# Fitting a helical minibinder to holo-ACP synthase

A tyrosine stands out from a β-strand of holo-[acyl-carrier-protein] synthase, offering a ring to pack against and a hydroxyl for hydrogen bonding. The strands around it mix hydrophobic side chains, acidic groups and exposed backbone, and a 75-residue minibinder lays its second and third helices across them. Every structure and binding outcome described here is computed, not measured.

Target sequence: MIFGIGTDICDIRRLRATYARRGERFAEKVLGPQELEVFRYRLAKVEARGLSYLATRFSAKEAFSKAIGTGMRTPMSWRACQILNARSGKPEIRLHGPLAAWFEAQGLRAHVSVTDETDYAASFVVVETQET

Starting binder: SLKGREKHVDKVINKFEKEARKIKDPGLRKLVLKMLKKLRAELKELAKGMTMAQVKVLAMYARQEFMDKMKKFNQ

The two are predicted to dock like this:
Amino acid sequence: MIFGIGTDICDIRRLRATYARRGERFAEKVLGPQELEVFRYRLAKVEARGLSYLATRFSAKEAFSKAIGTGMRTPMSWRACQILNARSGKPEIRLHGPLAAWFEAQGLRAHVSVTDETDYAASFVVVETQET
Amino acid sequence: SLKGREKHVDKVINKFEKEARKIKDPGLRKLVLKMLKKLRAELKELAKGMTMAQVKVLAMYARQEFMDKMKKFNQ
């Protein structure tokens, strides 16, 4: 059964401006530890790729918060929801802490897709109840 | 049937693509069309485990989300 759906589109240019003002602290607020490692690696290689990574994760977490119906409020938080690539390259949602406990207690399963272009990133999330 | 469920997904996504082609900003238009291609594939995959009624509910949620975004872009 479908629990909820969320989408988000992020203007990377606006995100770049925010990053220019707030620096790495902005990324640290949004990204969990494993995401930060990937972000820093990509940013050091090509700044635009680092910022695109940050934008896709920002939009995916916004989409997830909508799909679960809470918005960015407890139990949802930025760092508790990581979007990490599986070995195949497919992004997957990895939940932590109270958010993970809540999500498991609700019997939920999530699907995520991220997409980016030069100036925009987009995400969609589908949350369903697990089959029983 | 699965073919019927996939056809319903295609019908819904085709309408979204038609609206997306109207987007004036070429960068945004390209992004949205790319997102819709991925959404089509994901919805078809999810539809494998659903009834037609469930697929119609899924499509209804997707339509609401897409239309909300289109309203935002037109402002």
């Amino acid at each position: 059964m479908i629990f909820g759906i969320g989408t988000d589109i992020c203007d990377i240019r606006r995100l770049r401006a925010t990053y220019a003002r707030r620096g790495e602290r902005f990324a640290e607020k949004v990204l969990g530890p494993q995401e930060l490692e990937v972000f820093r690696y990509r940013l050091a290689k090509v700044e635009a790729r680092g910022l695109s990574y940050l934008a896709t994760r920002f939009s995916a977490k916004e989409a997830f918060s909508k799909a679960i119906g809470t918005g960015m409020r407890t139990p949802m938080s930025w760092r508790a929801c990581q979007i990490l690539n599986a070995r195949s390259g497919k992004p997957e949602i990895r939940l932590h802490g109270p958010l993970a406990a809540w999500f498991e207690a609700q019997g939920l399963r999530a699907h995520v897709s991220v997409t980016d272009e030069t100036d925009y990133a987009a995400s969609f999330v589908v949350v369903e109840t697990q089959e029983t | 049937s699965l073919k019927g469920r996939e056809k319903h997904v295609d019908k819904v996504i085709n309408k979204f693509e038609k609206e997306a082609r109207k987007i004036k900003d070429p960068g945004l238009r390209k992004l949205v069309l790319k997102m819709l291609k991925k959404l089509r594939a994901e919805l078809k995959e999810l539809a494998k485990g659903m009834t037609m009624a469930q697929v119609k509910v899924l499509a209804m949620y997707a339509r609401q989300e897409f239309m909300d975004k289109m309203k935002k872009f037109n402002q």

Each mutant is built on and compared with the working design, the best variant so far.

## 1. What does M50E+L58F do?

Predicted binding is weaker. On helix 3, F58 reaches the target's I5 and V126 as well as I2. However, binder loop residue 50 gives up its contact with target I2 and brings a negative charge near target E128, which may outweigh the extra packing.

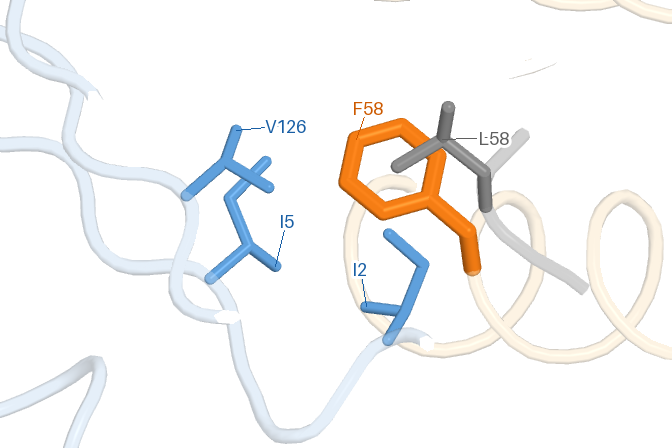
L58F beside target I2, I5 and V126, with the old side chain gray, the new one orange and target residues blue. Here and below, any dashes link polar atoms that lie close in one sampled model; the text goes by what most predictions agree on, which may be fewer bonds.

## 2. How does F73I fare?

This mutant has stronger predicted binding and becomes the working design. The phenylalanine on helix 3 rests against target I9, whereas isoleucine only grazes it. The contacts do not explain the gain.

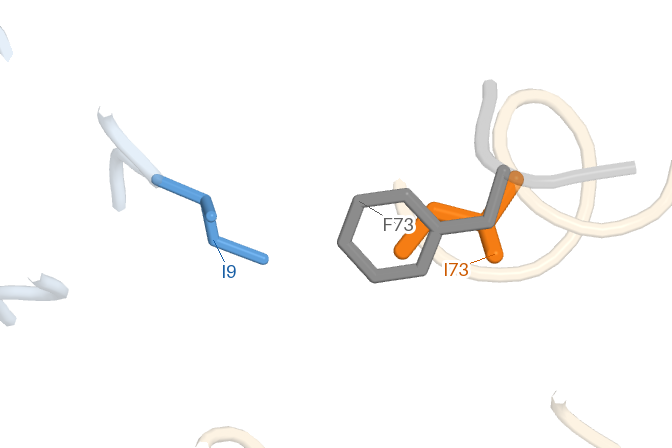
F73I next to target I9.

## 3. What happens with L46P?

Binding is predicted to be far weaker. L46, on helix 2, lies against target H111 and V126, while proline makes no lasting contact. Proline also lacks the backbone hydrogen that helices rely on, so it probably distorts this one.

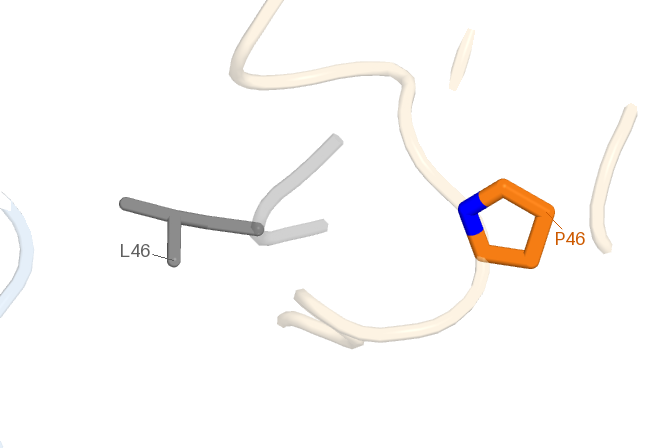
L46P, with the old binder superimposed on the new pose.

## 4. What comes of L28Y?

Predicted binding becomes much weaker. Both side chains reach from helix 2 to target I9 and Y120, but the binder's D25 stops packing against Y120. The larger residue may disturb a closely fitted corner.

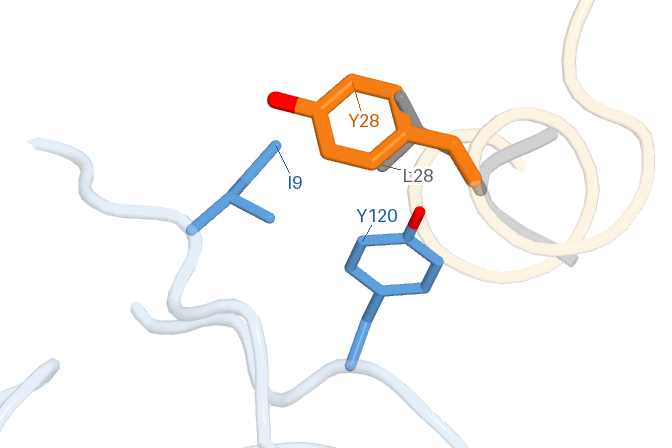
L28Y beside target I9 and Y120.

## 5. How does L28F+K38T+E65N compare?

It is far weaker in predicted binding. F28 keeps leucine's partners, yet binder D25 again loses its packing with target Y120. On helix 2, T38 lacks lysine's hydrogen bond to the backbone of target V114. On helix 3, N65 still bonds to target T7 but no longer lies against G6. Any of the three could contribute.

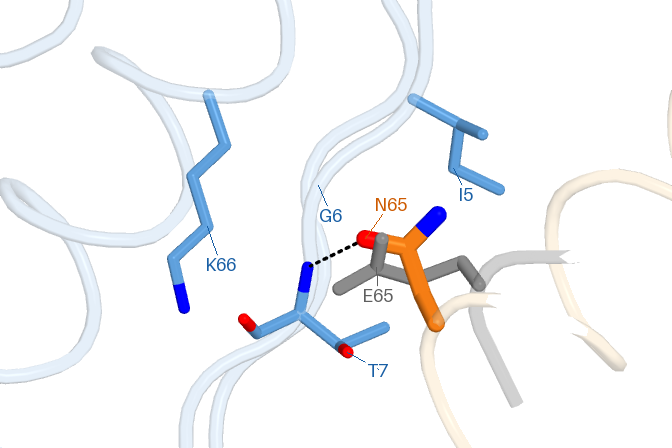
E65N among target I5, G6, T7 and K66.

## 6. What is the effect of L31H+Y61M?

Predicted binding is much weaker, and the binder can no longer be placed reliably. In the working design, L31 on helix 2 nestles among target T115–E117 and Y120–A122, while Y61 on helix 3 covers target I2 and I5. Polar histidine may suit the first site poorly, but there are no trustworthy new contacts to confirm that.

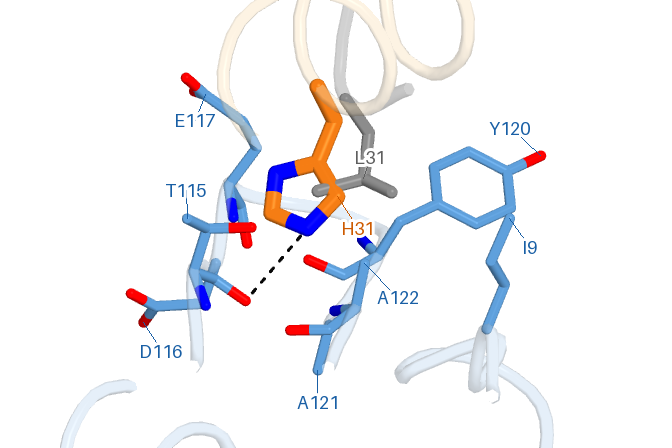
L31H with target I9, T115–E117 and Y120–A122.

## 7. Where does E42D+Y61R lead?

It leads to weaker predicted binding. Residue 42, on helix 2, trades packing against target F124 for a hydrogen bond to S113. Binder residue 61 trades packing against target I2 and I5 for bonds to the backbone of I2 and F3. The new polar contacts apparently fail to repay what is lost.

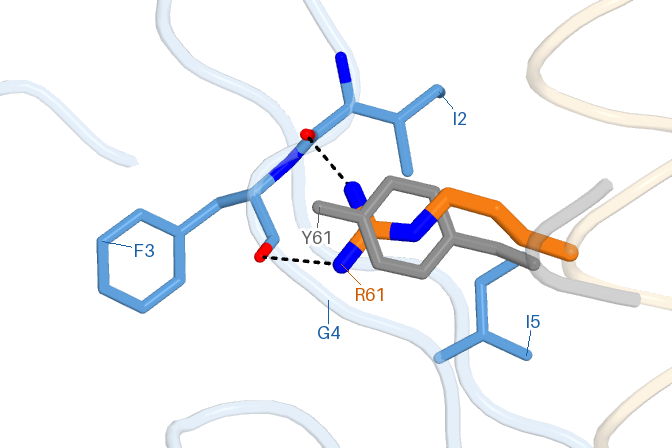
Y61R alongside target I2, F3, G4 and I5.

## 8. What does G27Y+L28M+L46N change?

Modelled binding is far weaker. Y27, on helix 2, gains contact with target T118 and Y120, and M28 keeps leucine's partners, but N46 hardly reaches target H111 and V126. The binder's D25 and K34 also lose packing. That D25 loss accompanies every replacement of L28, though the cause is not isolated here.

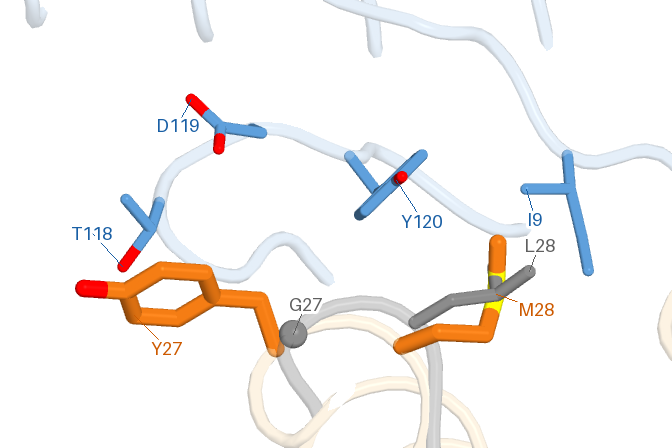
L28M and G27Y near target I9, T118, D119 and Y120.

## 9. How does L31V+L58M turn out?

Predicted binding is stronger, and both mutations join the working design. V31 touches the same target residues as leucine, and M58 stays against target I2. Meanwhile, binder K38 gains contact with target T115, and binder E42 hydrogen-bonds to target H111. Smaller valine may let helix 2 settle better, but neither mutation can be credited alone.

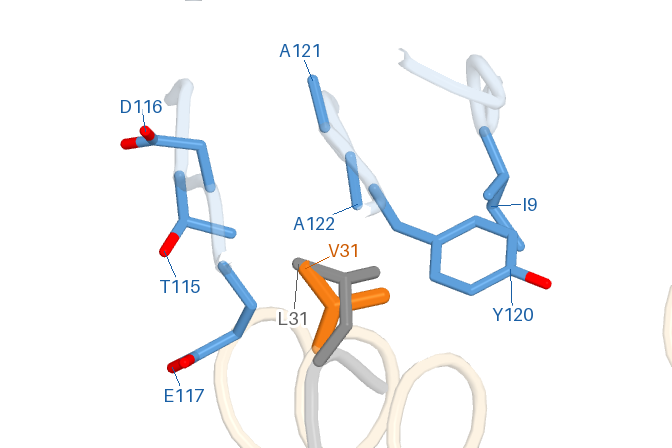
L31V among target I9, T115–E117 and Y120–A122.

## 10. What about E42Y+L46K?

Predicted binding is about the same, so the working design stands. Y42 loses the hydrogen bond to target H111 but spreads across H111, F124 and V126. K46 exchanges leucine's packing for a salt bridge to target E128, close to the like-charged R109. Gains and losses seem to cancel.

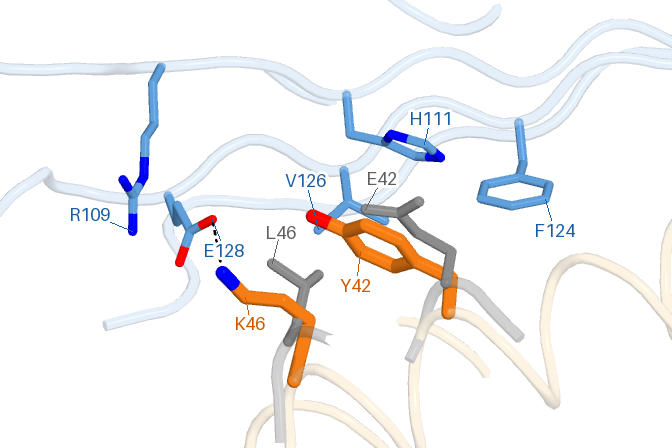
E42Y and L46K with target R109, H111, F124, V126 and E128.

## 11. What follows from E6F+E65A+K69L?

The result is stronger predicted binding, and all three mutations are kept. A65 gives up glutamate's side-chain hydrogen bonds but fits against target I5 and G6, bonding to T7 through its own backbone. L69, also on helix 3, lies along target T7–I9 and removes a positive charge near target K66. Binder K72 gains a salt bridge to target D8.

Snugger packing and less repulsion are plausible reasons. F6, on helix 1, has no persistent target contact, and its share is unknown.

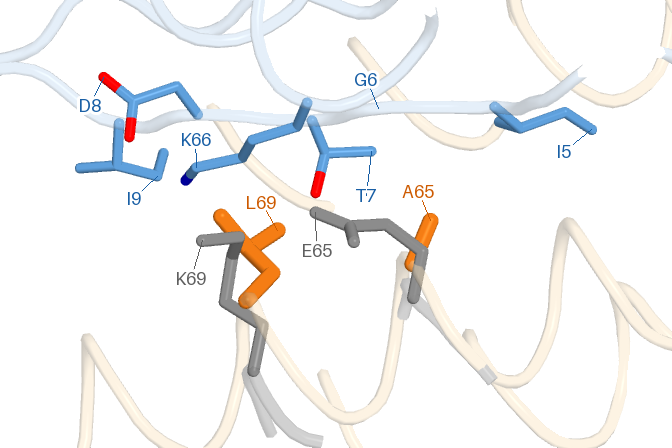
E65A and K69L beside target I5–I9 and K66.

## 12. What does K30H do?

It leaves predicted binding essentially unchanged and is not kept. On helix 2, histidine replaces lysine's salt bridge to target E117 with a hydrogen bond, apparently an adequate substitute.

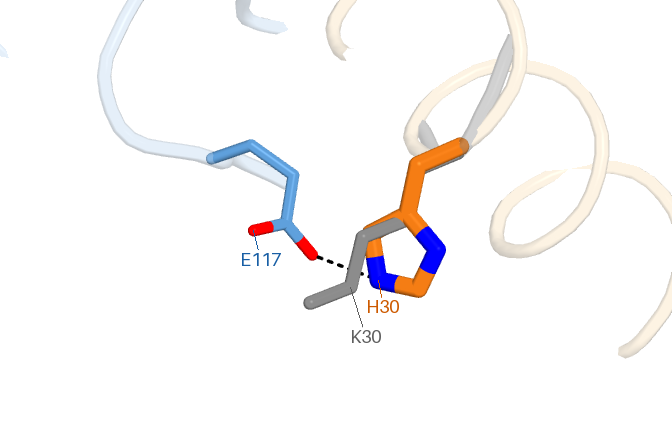
K30H next to target E117.

## 13. How does V31F+A65K fare?

Binding is predicted to be much weaker. F31 adds contacts with target I9 and A121, but its binder neighbours D25, L28 and K30 each lose packing. K65 loses alanine's contact with target G6 and its backbone bond to T7. Extra bulk at either position may lever the binder out of place.

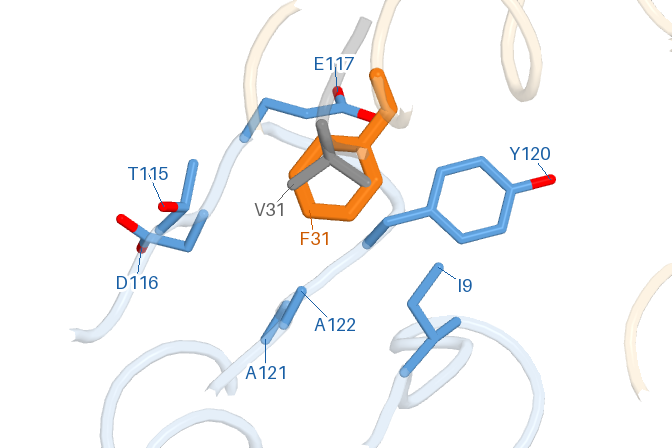
V31F among target I9, T115–E117 and Y120–A122.

## 14. What happens with H8Y+G27K+Y61K?

Predicted binding holds level, and the working design stays. Where glycine only brushes target Y120, K27 contacts T118–Y120 and forms a salt bridge to D119. K61 keeps tyrosine's contacts with target I2, F3 and I5 but loses G4. Binder residue 8, on helix 1, has no stable target contact either way. Opposing effects may be hidden here.

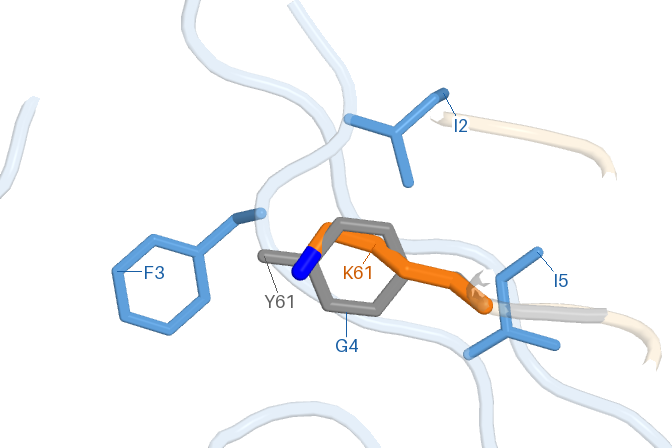
Y61K alongside target I2, F3, G4 and I5.

## 15. What comes of K37E?

There is no appreciable change in predicted binding, and K37 stays. Neither side chain at this helix 2 position consistently touches the target, which probably explains why reversing the charge is tolerated.

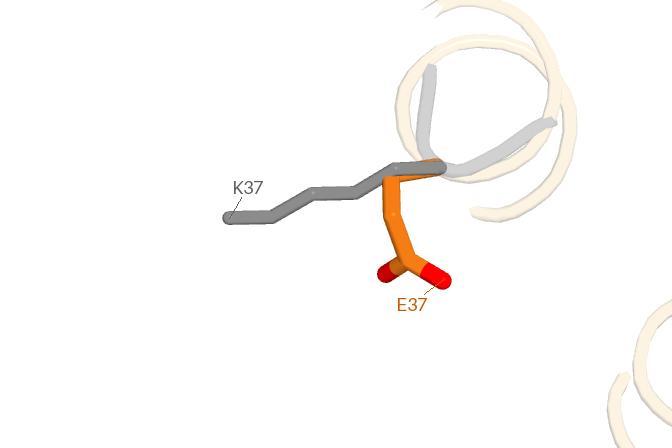
K37E, with no target residue close enough to draw.

## 16. How does L39Q+M58N compare?

Predicted binding is weaker, so neither mutation is kept. Q39, on helix 2, still meets target F124, and N58 still meets target I2. Polar amides are probably poorer partners for these hydrophobic residues than leucine and methionine.

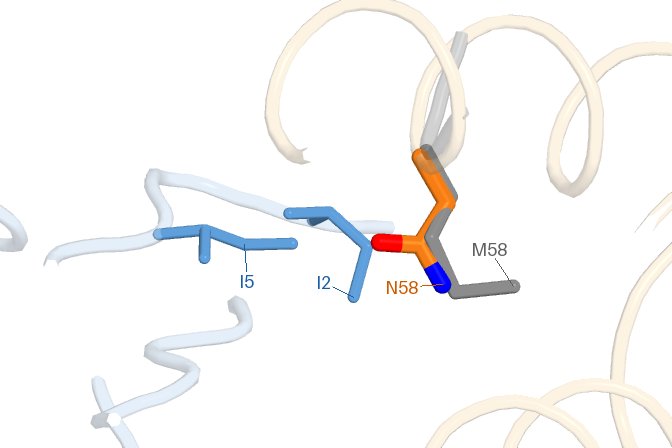
M58N near target I2 and I5.

## What does this target want from a binder?

The best design is mutant 11, which carries E6F+L31V+L58M+E65A+K69L+F73I. Its predicted binding is far stronger than that of the start, and its interface is modelled with confidence.

Final binder: SLKGRFKHVDKVINKFEKEARKIKDPGLRKVVLKMLKKLRAELKELAKGMTMAQVKVMAMYARQAFMDLMKKINQ

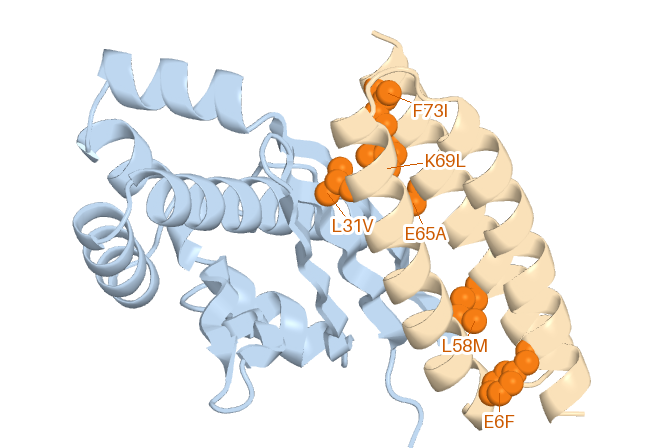
The final complex, with the target pale blue, the binder pale orange and side chains that differ from the start as orange spheres.

On helix 2, the predictions favor leucine at 28, which joins loop residue D25 against target Y120, and compact valine at 31. Hydrophobic M35, L39 and L46 cover the target strand bearing A122, F124 and V126. Around them, binder K30 and K34 pair with target E117, while K38 and E42 hydrogen-bond to the target's V114 backbone and H111, respectively.

On helix 3, they favor nonpolar residues along target I2–I9: methionine at 58, small alanine at 65, leucine at 69 and isoleucine at 73. Of these, only the gain at 73 is isolated by a single mutation. Binder Y61 packs along the same stretch, though a mutant with lysine there does about as well.

The predictions argue against proline at 46 and against replacing L28. Less conclusively, since the evidence comes from combined mutations, they disfavor rings at 31, lysine at 65, polar amides at 39 and 58, and like charges near target E128 or K66. More contacts alone do not mean stronger predicted binding: a side chain also has to suit the surface and leave its neighbours seated.